The target was the phage tail tube protein GTA-gp10 from Roseicitreum antarcticum.

Target sequence: MGGPNRETVVVTLSDGSALHLRFDINAVCDFEEVMTAGGFDATRELHRMETSVRPTVSAVRAMVYASAREKRPDLTLRHVGDLLRTDGEALVKAAREAMQRAAPDPAPEGEAAEKQTPPNP

Starting nanobody, numbered sequentially along the chain: QVQLVESGGGLAQAGGSLRLSCAASGRTSSLKSMAWFRQPPGKEREFVAAGYTDSDLTYYADSVKGRFTISRDNAKNTVYLQMNSLKPEDTAVYYCAASSVIAGMLAGLYQYWGQGTQVTVSS

Structure prediction before any mutation:
């Protein structure tokens, strides 16, 4: 449960390097912060990303940025924007895959095991 | 930290209605989203509907759009699922879920889950 898991999407960039994306609760918080600072409705923008109907470029950039922070906290929004110019299609695909792989955070001992087990597919 | 209890499940005839309730207790002031999921017999859990504390935005699975309505009573910390025009394929265990973040349709972002309530729709 602590090591690499299937919630992480690895995308190979055009320069041969790899970017690791994971969309967990921390990433959602970062996405919300970025979108709100930009004057967007974060809830509506997340919905557009989830339904894949014409997401804004700002939302895609924020999603990639937020999803990359676990392994690359040094990336800025401007750096991610530059990556979208060279690797945009791959990054959009990877960001949506990371969203679909979103994993629950571990709950406190005892409560999580009892209450979170039944819904697990 | 947050406990969710579903109620209102049971047997219904096709074309009938049921209303599910989910009462939240504990540290509910931090919740930003609540949703309903369901698990049909022998199938994976699937999204049904979601709503938010600070927005009128709601989401519905295509299979229930126009038939199911999610609503909330903030004073009671309770979310409801009004299920109309029920079909046999609506038979499932229905789960209430809640999160401190804007979680939408993404089951993995929901931190708290109820134990579920059975809904059975006969022909």
């Amino acid at each position: 449960m602590g090591g690499p898991n299937r919630e992480t999407v690895v995308v190979t960039l055009s320069d041969g390097s790899a970017l690791h994306l994971r969309f967990d609760i921390n990433a959602v918080c970062d996405f919300e912060e970025v979108m709100t600072a930009g004057g967007f409705d974060a809830t509506r923008e997340l919905h557009r990303m989830e339904t894949s109907v014409r997401p804004t470029v700002s939302a895609v950039r924020a999603m990639v940025y937020a999803s990359a922070r676990e392994k690359r906290p040094d990336l800025t929004l401007r750096h991610v924007g530059d990556l979208l110019r060279t690797d945009g299609e791959a990054l959009v695909k990877a960001a949506r895959e990371a969203m679909q792989r979103a994993a629950p955070d571990p709950a406190p001992e005892g409560e999580a095991a009892e209450k979170q087990t039944p819904p697990n597919p | 930290q947050v406990q969710l209890v579903e109620s209102g499940g049971g047997l219904a005839q096709a074309g009938g209605s049921l209303r599910l309730s989910c009462a939240a207790s504990g540290r509910t002031s931090s919740l930003k989203s609540m949703a309903w999921f369901r698990q049909p017999p022998g199938k994976e859990r699937e999204f049904v509907a979601a709503g938010y504390t600070d927005s009128d935005l709601t989401y519905y699975a295509d299979s229930v759009k126009g038939r199911f309505t999610i609503s909330r009573d903030n004073a009671k910390n309770t979310v409801y699922l009004q299920m109309n025009s029920l079909k046999p394929e609506d038979t499932a265990v229905y789960y209430c879920a809640a999160s401190s973040v804007i979680a939408g349709m993404l089951a993995g972002l929901y931190q708290y889950w109820g134990q579920g309530t059975q809904v059975t729709v006969s022909s």

All structures and binding outcomes here were computed, and none was measured.

## Design 1: Y59F

In the starting nanobody, the first template, CDR2 residue Y59 rested against target H47. Y59F likely made the binder neither tighter nor looser, and was not kept. The pose shifted, with F59 touching target T43 and H47, which suggested that the hydroxyl added little.

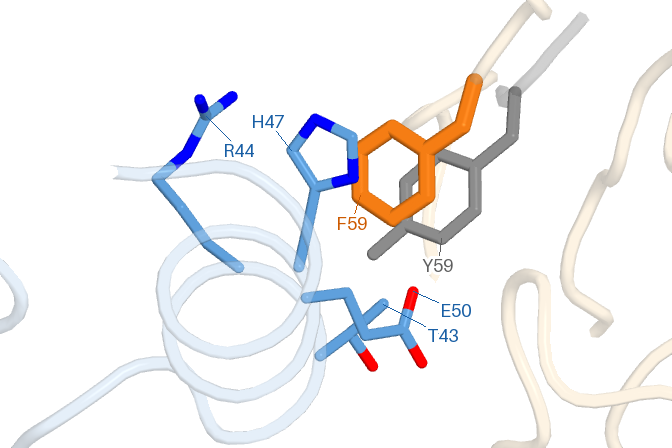
Y59F near target T43, R44, H47 and E50, with the old side chain gray, the new one orange and target residues blue. In every panel, a dashed line is a polar contact in that particular model; a bond that most other predictions lack is treated as absent in the text.

## Design 2: V101F, M105A, L106G

In CDR3, V101 touched target V28, M105 lay against target E50 and hydrogen-bonded to it through the backbone, and L106 contacted target F23, E50 and M99. Given V101F, M105A and L106G, the model expected diminished binding. No reliable pose emerged. Lost packing or crowding by phenylalanine were possible causes.

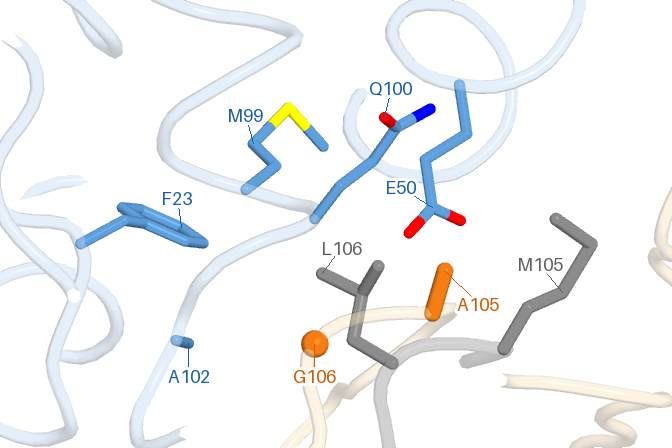
L106G and M105A near target F23, E50 and M99.

## Design 3: A103H

The binder's A103, in CDR3, only grazed target E50. For the A103H variant, predicted binding deteriorated sharply. The complex could not be modelled with confidence, but this lone swap suggested little room for a bulky, polar ring.

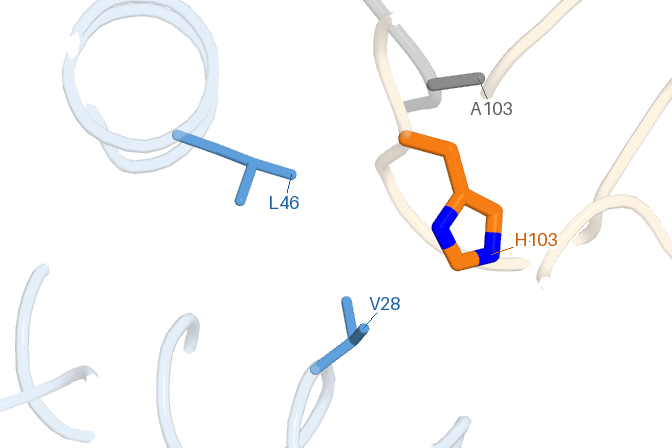
Binder swap A103H near target V28 and L46.

## Design 4: M105V, G108A, L109D

M105 contacted target E50, G108 brushed target A102 to P104, and L109 covered target D24, I25 and V28. The binder was modified through M105V, G108A and L109D, and its predicted affinity fell steeply. There was no dependable pose. Aspartate may have been repelled by target D24, though the other swaps could also have hurt.

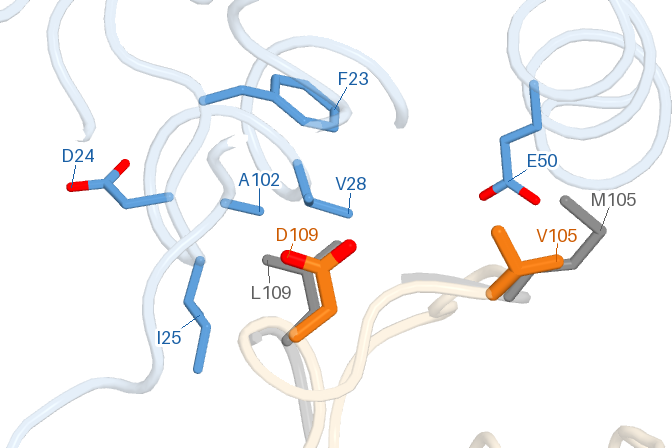
L109D and M105V laid onto the template's pose, near target D24, I25, V28 and E50.

## Design 5: K32R

K32 in CDR1 formed a salt bridge with target E32. Should the binder carry K32R, the model indicated, its affinity would rise, so this became the template. R32 kept the bridge, and the shifted pose added a hydrogen bond from Y59 to target E50 and packing of I102 against target V28. Arginine's longer reach may have let the neighboring loops settle better.

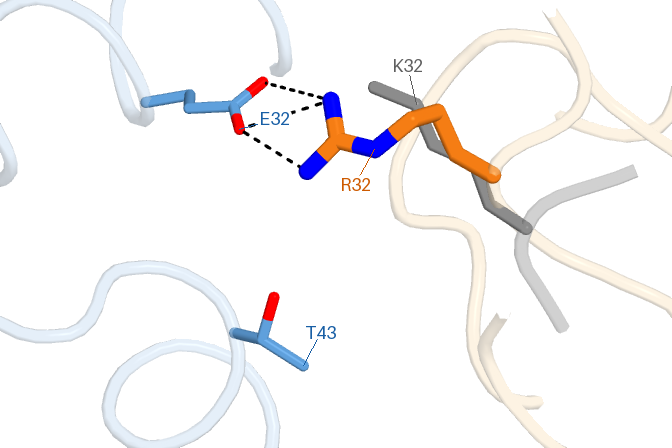
K32R near target E32 and T43.

## Design 6: S55K, I102R, L106F

S55 in CDR2 skimmed target T43, I102 nestled among target V28, A42, T43 and L46, and L106 met target F23, E50 and M99. The computed verdict on S55K, I102R and L106F was greatly reduced binding. The binder could not be placed reliably. A charge in the largely nonpolar site around I102 was one plausible cause.

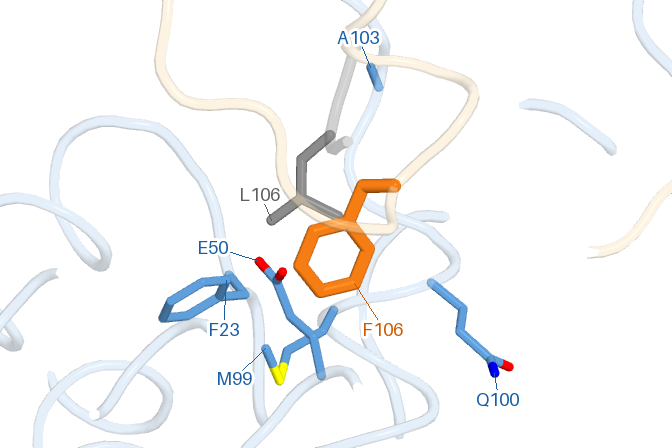
L106F near target F23, E50 and M99.

## Design 7: S55L

S55 made only glancing contact with target T43. S55L likely made the binder looser than the template. L55 packed against target T43 and framework W113 reached target P118, but the shifted pose separated L57 from target H47 and Y59 from target E50. The gains may not have repaid the rearrangement, though the contacts alone did not settle why.

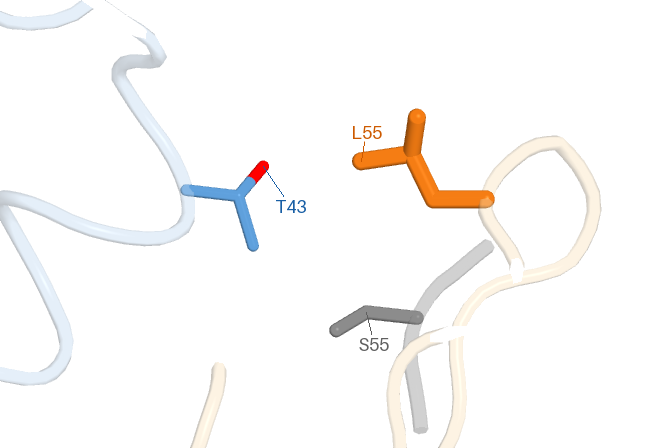
S55L beside target T43.

## Design 8: R32K, M105L, L109F

R32 paired with target E32, M105 met target E50, and L109 lay across target D24, I25 and V28. Given R32K, M105L and L109F, the model expected much weaker binding. No trustworthy pose was found. Returning to lysine undid an earlier gain, and the reshaped CDR3 side chains may have fitted poorly despite remaining hydrophobic.

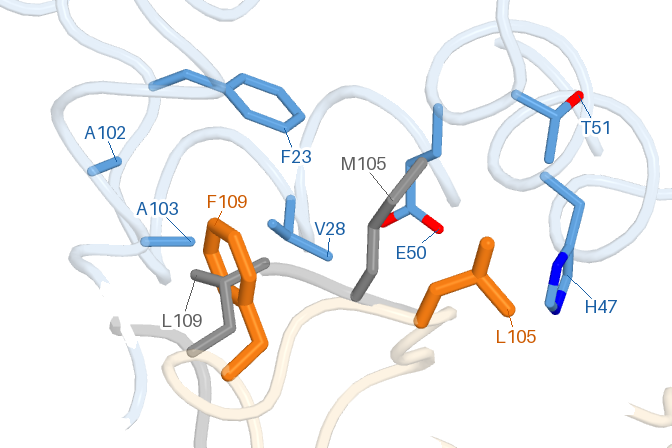
L109F and M105L near target F23, V28, E50 and T51.

## Design 9: A107P

A107 in CDR3 lightly touched target A102 and A103. For the A107P variant, predicted binding persisted about unchanged, and the template stayed. P107 packed against target A103. As the pose moved, Y52 gained a hydrogen bond to target H47 while Y59 lost those to target H47 and E50, so gains and losses perhaps cancelled.

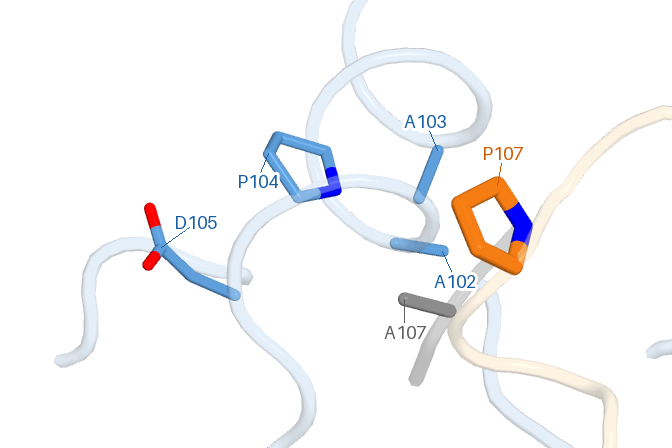
A107P near target A102, A103 and P104.

## Design 10: L109H

L109 sat against target D24, I25 and V28. With the binder modified through L109H, its modelled affinity held roughly steady, and the swap was not adopted. H109 instead contacted target F23 and hydrogen-bonded to the backbone of target M99, while CDR2 rearranged much as in design 9. The new interactions apparently compensated for leucine's packing.

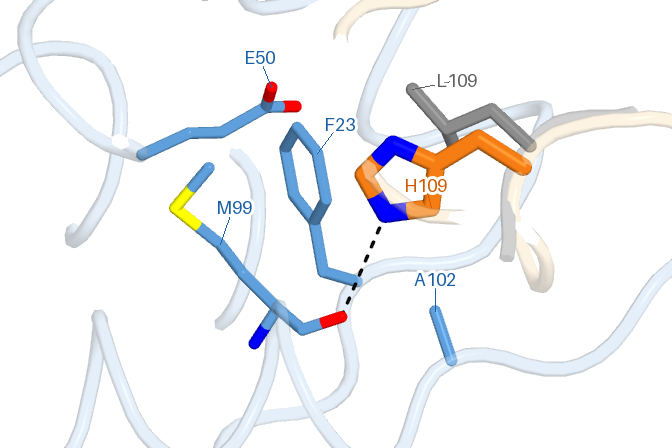
L109H near target F23 and M99, with the old binder laid onto the new pose.

## Design 11: R32K, Y52N, L106P

R32 bridged to target E32, Y52 in CDR2 leaned on target T43, and L106 touched target F23, E50 and M99. Should the binder carry R32K, Y52N and L106P, its affinity was predicted to drop greatly. The pose was uncertain. Besides the return to lysine, losing an aromatic ring or constraining CDR3 with proline could have contributed.

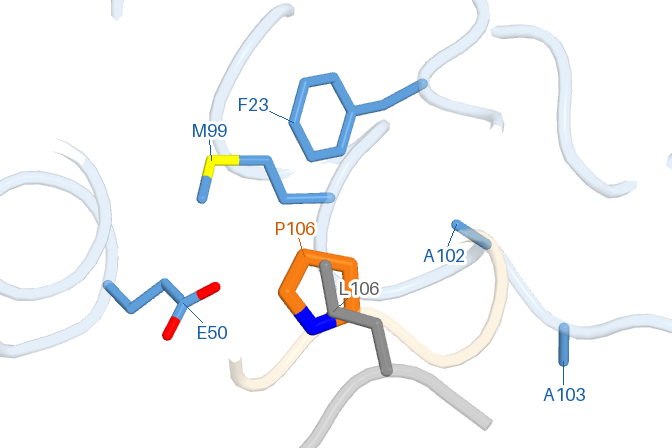
L106P near target F23, E50 and M99.

## Design 12: I102L, L106S, G108T

I102 contacted target V28, A42, T43 and L46, and L106 met target F23, E50 and M99. In this template, G108 shared a backbone hydrogen bond with target A102. The model's verdict on I102L, L106S and G108T was improved binding, and all three entered the template.

In the shifted pose, L102 touched target E32, A42 and T43, S106 hydrogen-bonded to the backbone of target M99, and T108 grazed target F23. A hydrogen bond to target H47 now came from T58's backbone instead of Y59. Serine's small polar side chain may have suited the accessible target backbone, but no swap was tested alone.

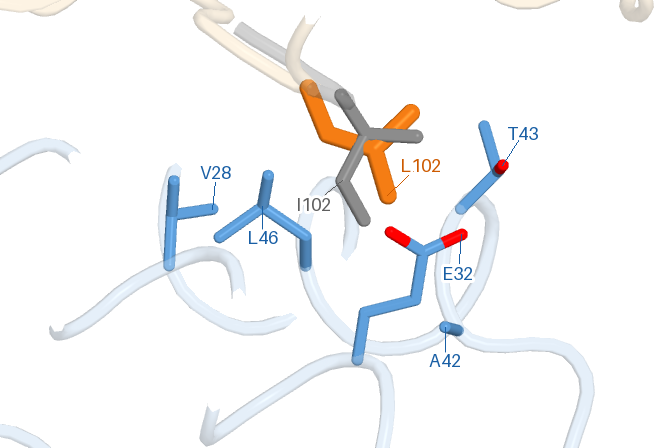
I102L among target V28, E32, A42, T43 and L46.

## Design 13: L57D, L102I, T108G

L57 in CDR2 rested on target T43, R44 and H47, L102 on target E32, A42 and T43, and T108 scarcely reached target F23. L57D, L102I and T108G likely made the binder tighter, and this became the template.

D57 formed a salt bridge with target R44, despite lying near the like-charged target D41. I102 regained target L46, and G108 brushed target A102 to P104. The pose shifted, with Y52 replacing T58 in bonding to target H47 and Y59 leaving target E50. The salt bridge plausibly helped, although the two reversions may have shared the credit.

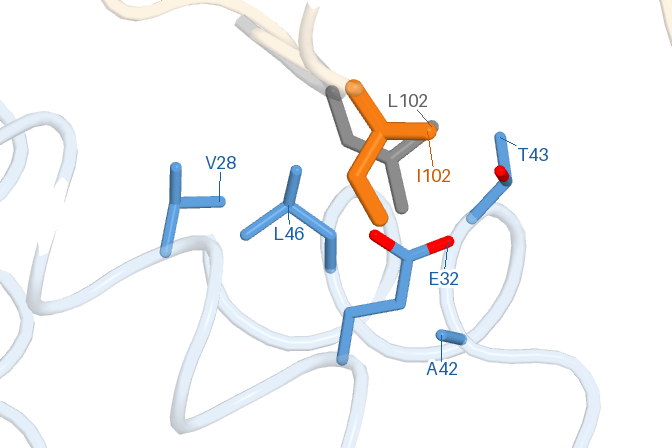
L102I among target V28, E32, A42, T43 and L46.

## Design 14: Y52T, S106V, Y112L

Y52 touched target T43 and hydrogen-bonded to target H47, S106 bonded to the backbone of target M99, and Y112 in CDR3 lay against target Q116. Given Y52T, S106V and Y112L, the model expected severely diminished binding. No clear pose resulted. Valine lacks serine's hydroxyl and two aromatic rings were gone, and any of these losses might have mattered.

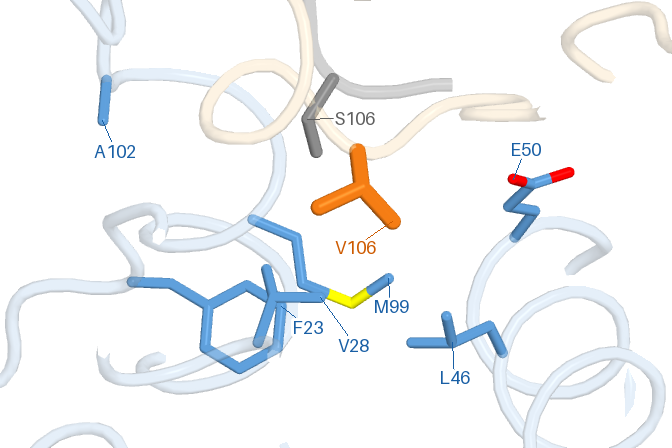
S106V near target F23, E50 and M99.

## Design 15: R32T, G104K, L109V

R32 paired with target E32, G104 in CDR3 skirted target L46 and H47, and L109 covered target F23, D24, I25 and V28. With R32T, G104K and L109V, predicted binding deteriorated greatly. The binder's placement was unresolved. Threonine could not preserve the salt bridge, and lysine may have crowded the target helix.

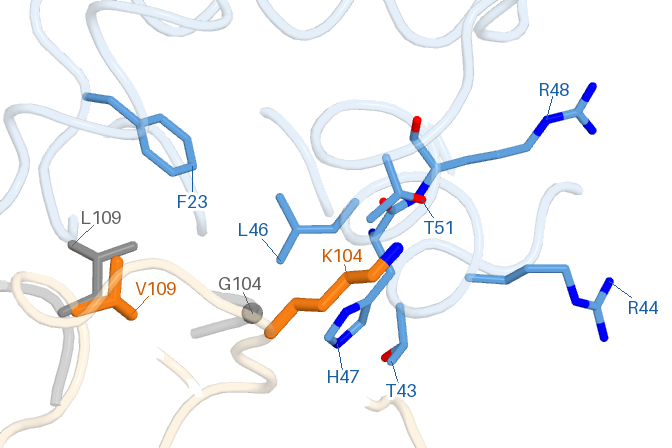
L109V and G104K laid onto the template's pose, near target F23, L46 and H47.

## Design 16: Y59R, V101S, G104N

Y59 lay along target T43, R44 and H47, V101 touched target V28, and G104 just reached target L46 and H47. The binder was modified through Y59R, V101S and G104N, and its computed affinity fell far below the template's. No credible pose was obtained. Repulsion from target R44, lost nonpolar contact and crowding at binder position 104 were all possible.

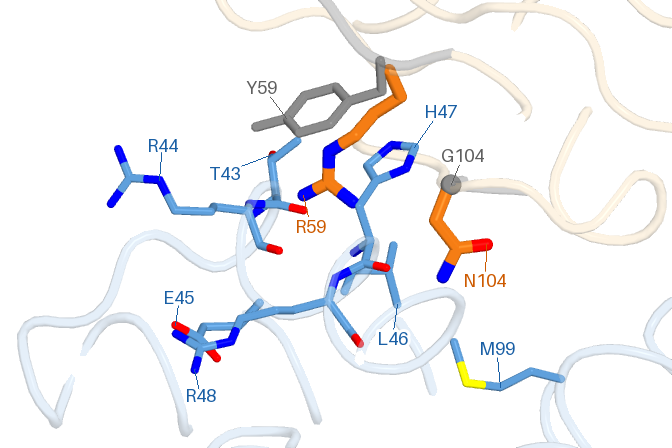
Y59R and G104N laid onto the template's pose, near target T43, R44, L46 and H47.

## What the predictions favored

Design 13 was the best overall. It carried K32R, L57D and L106S, and was predicted to bind far better than the starting nanobody.

Final sequence: QVQLVESGGGLAQAGGSLRLSCAASGRTSSLRSMAWFRQPPGKEREFVAAGYTDSDDTYYADSVKGRFTISRDNAKNTVYLQMNSLKPEDTAVYYCAASSVIAGMSAGLYQYWGQGTQVTVSS

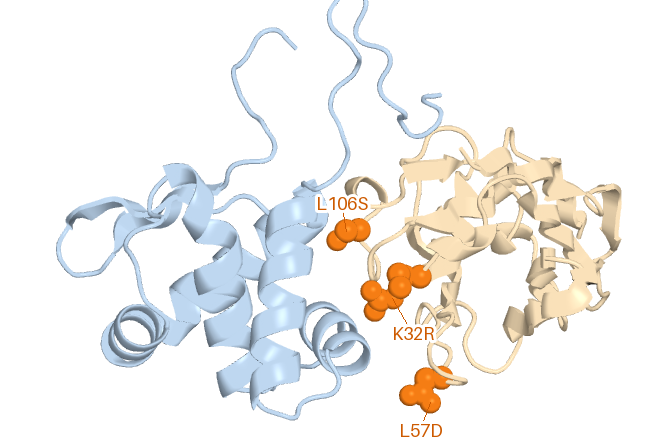
The final complex, with the target pale blue, the binder pale orange and side chains differing from the start as orange spheres.

The predictions favored a nonpolar CDR3 patch supported by complementary charges. Binder V101, I102 and L109 covered target F23, I25, V28, A42 and L46, while M105 lay against target E50 and T51. Arginine at binder position 32, facing target E32, was the only gain isolated by a single swap. Aspartate at 57, facing target R44, and serine at 106, bonding to the backbone of target M99, were favored within combinations.

Aromatic rings at binder positions 52 and 59 covered target T43 and H47, and framework residues, including W113, met the target's proline-rich tail. Phenylalanine at 59, proline at 107 and histidine at 109 were tolerated without gain.

The predictions argued against histidine at binder position 103 and leucine at 55. Combinations that put a charge at 102 or 109, replaced M105 or V101, or enlarged G104 also fared poorly, although the individual causes remained unresolved.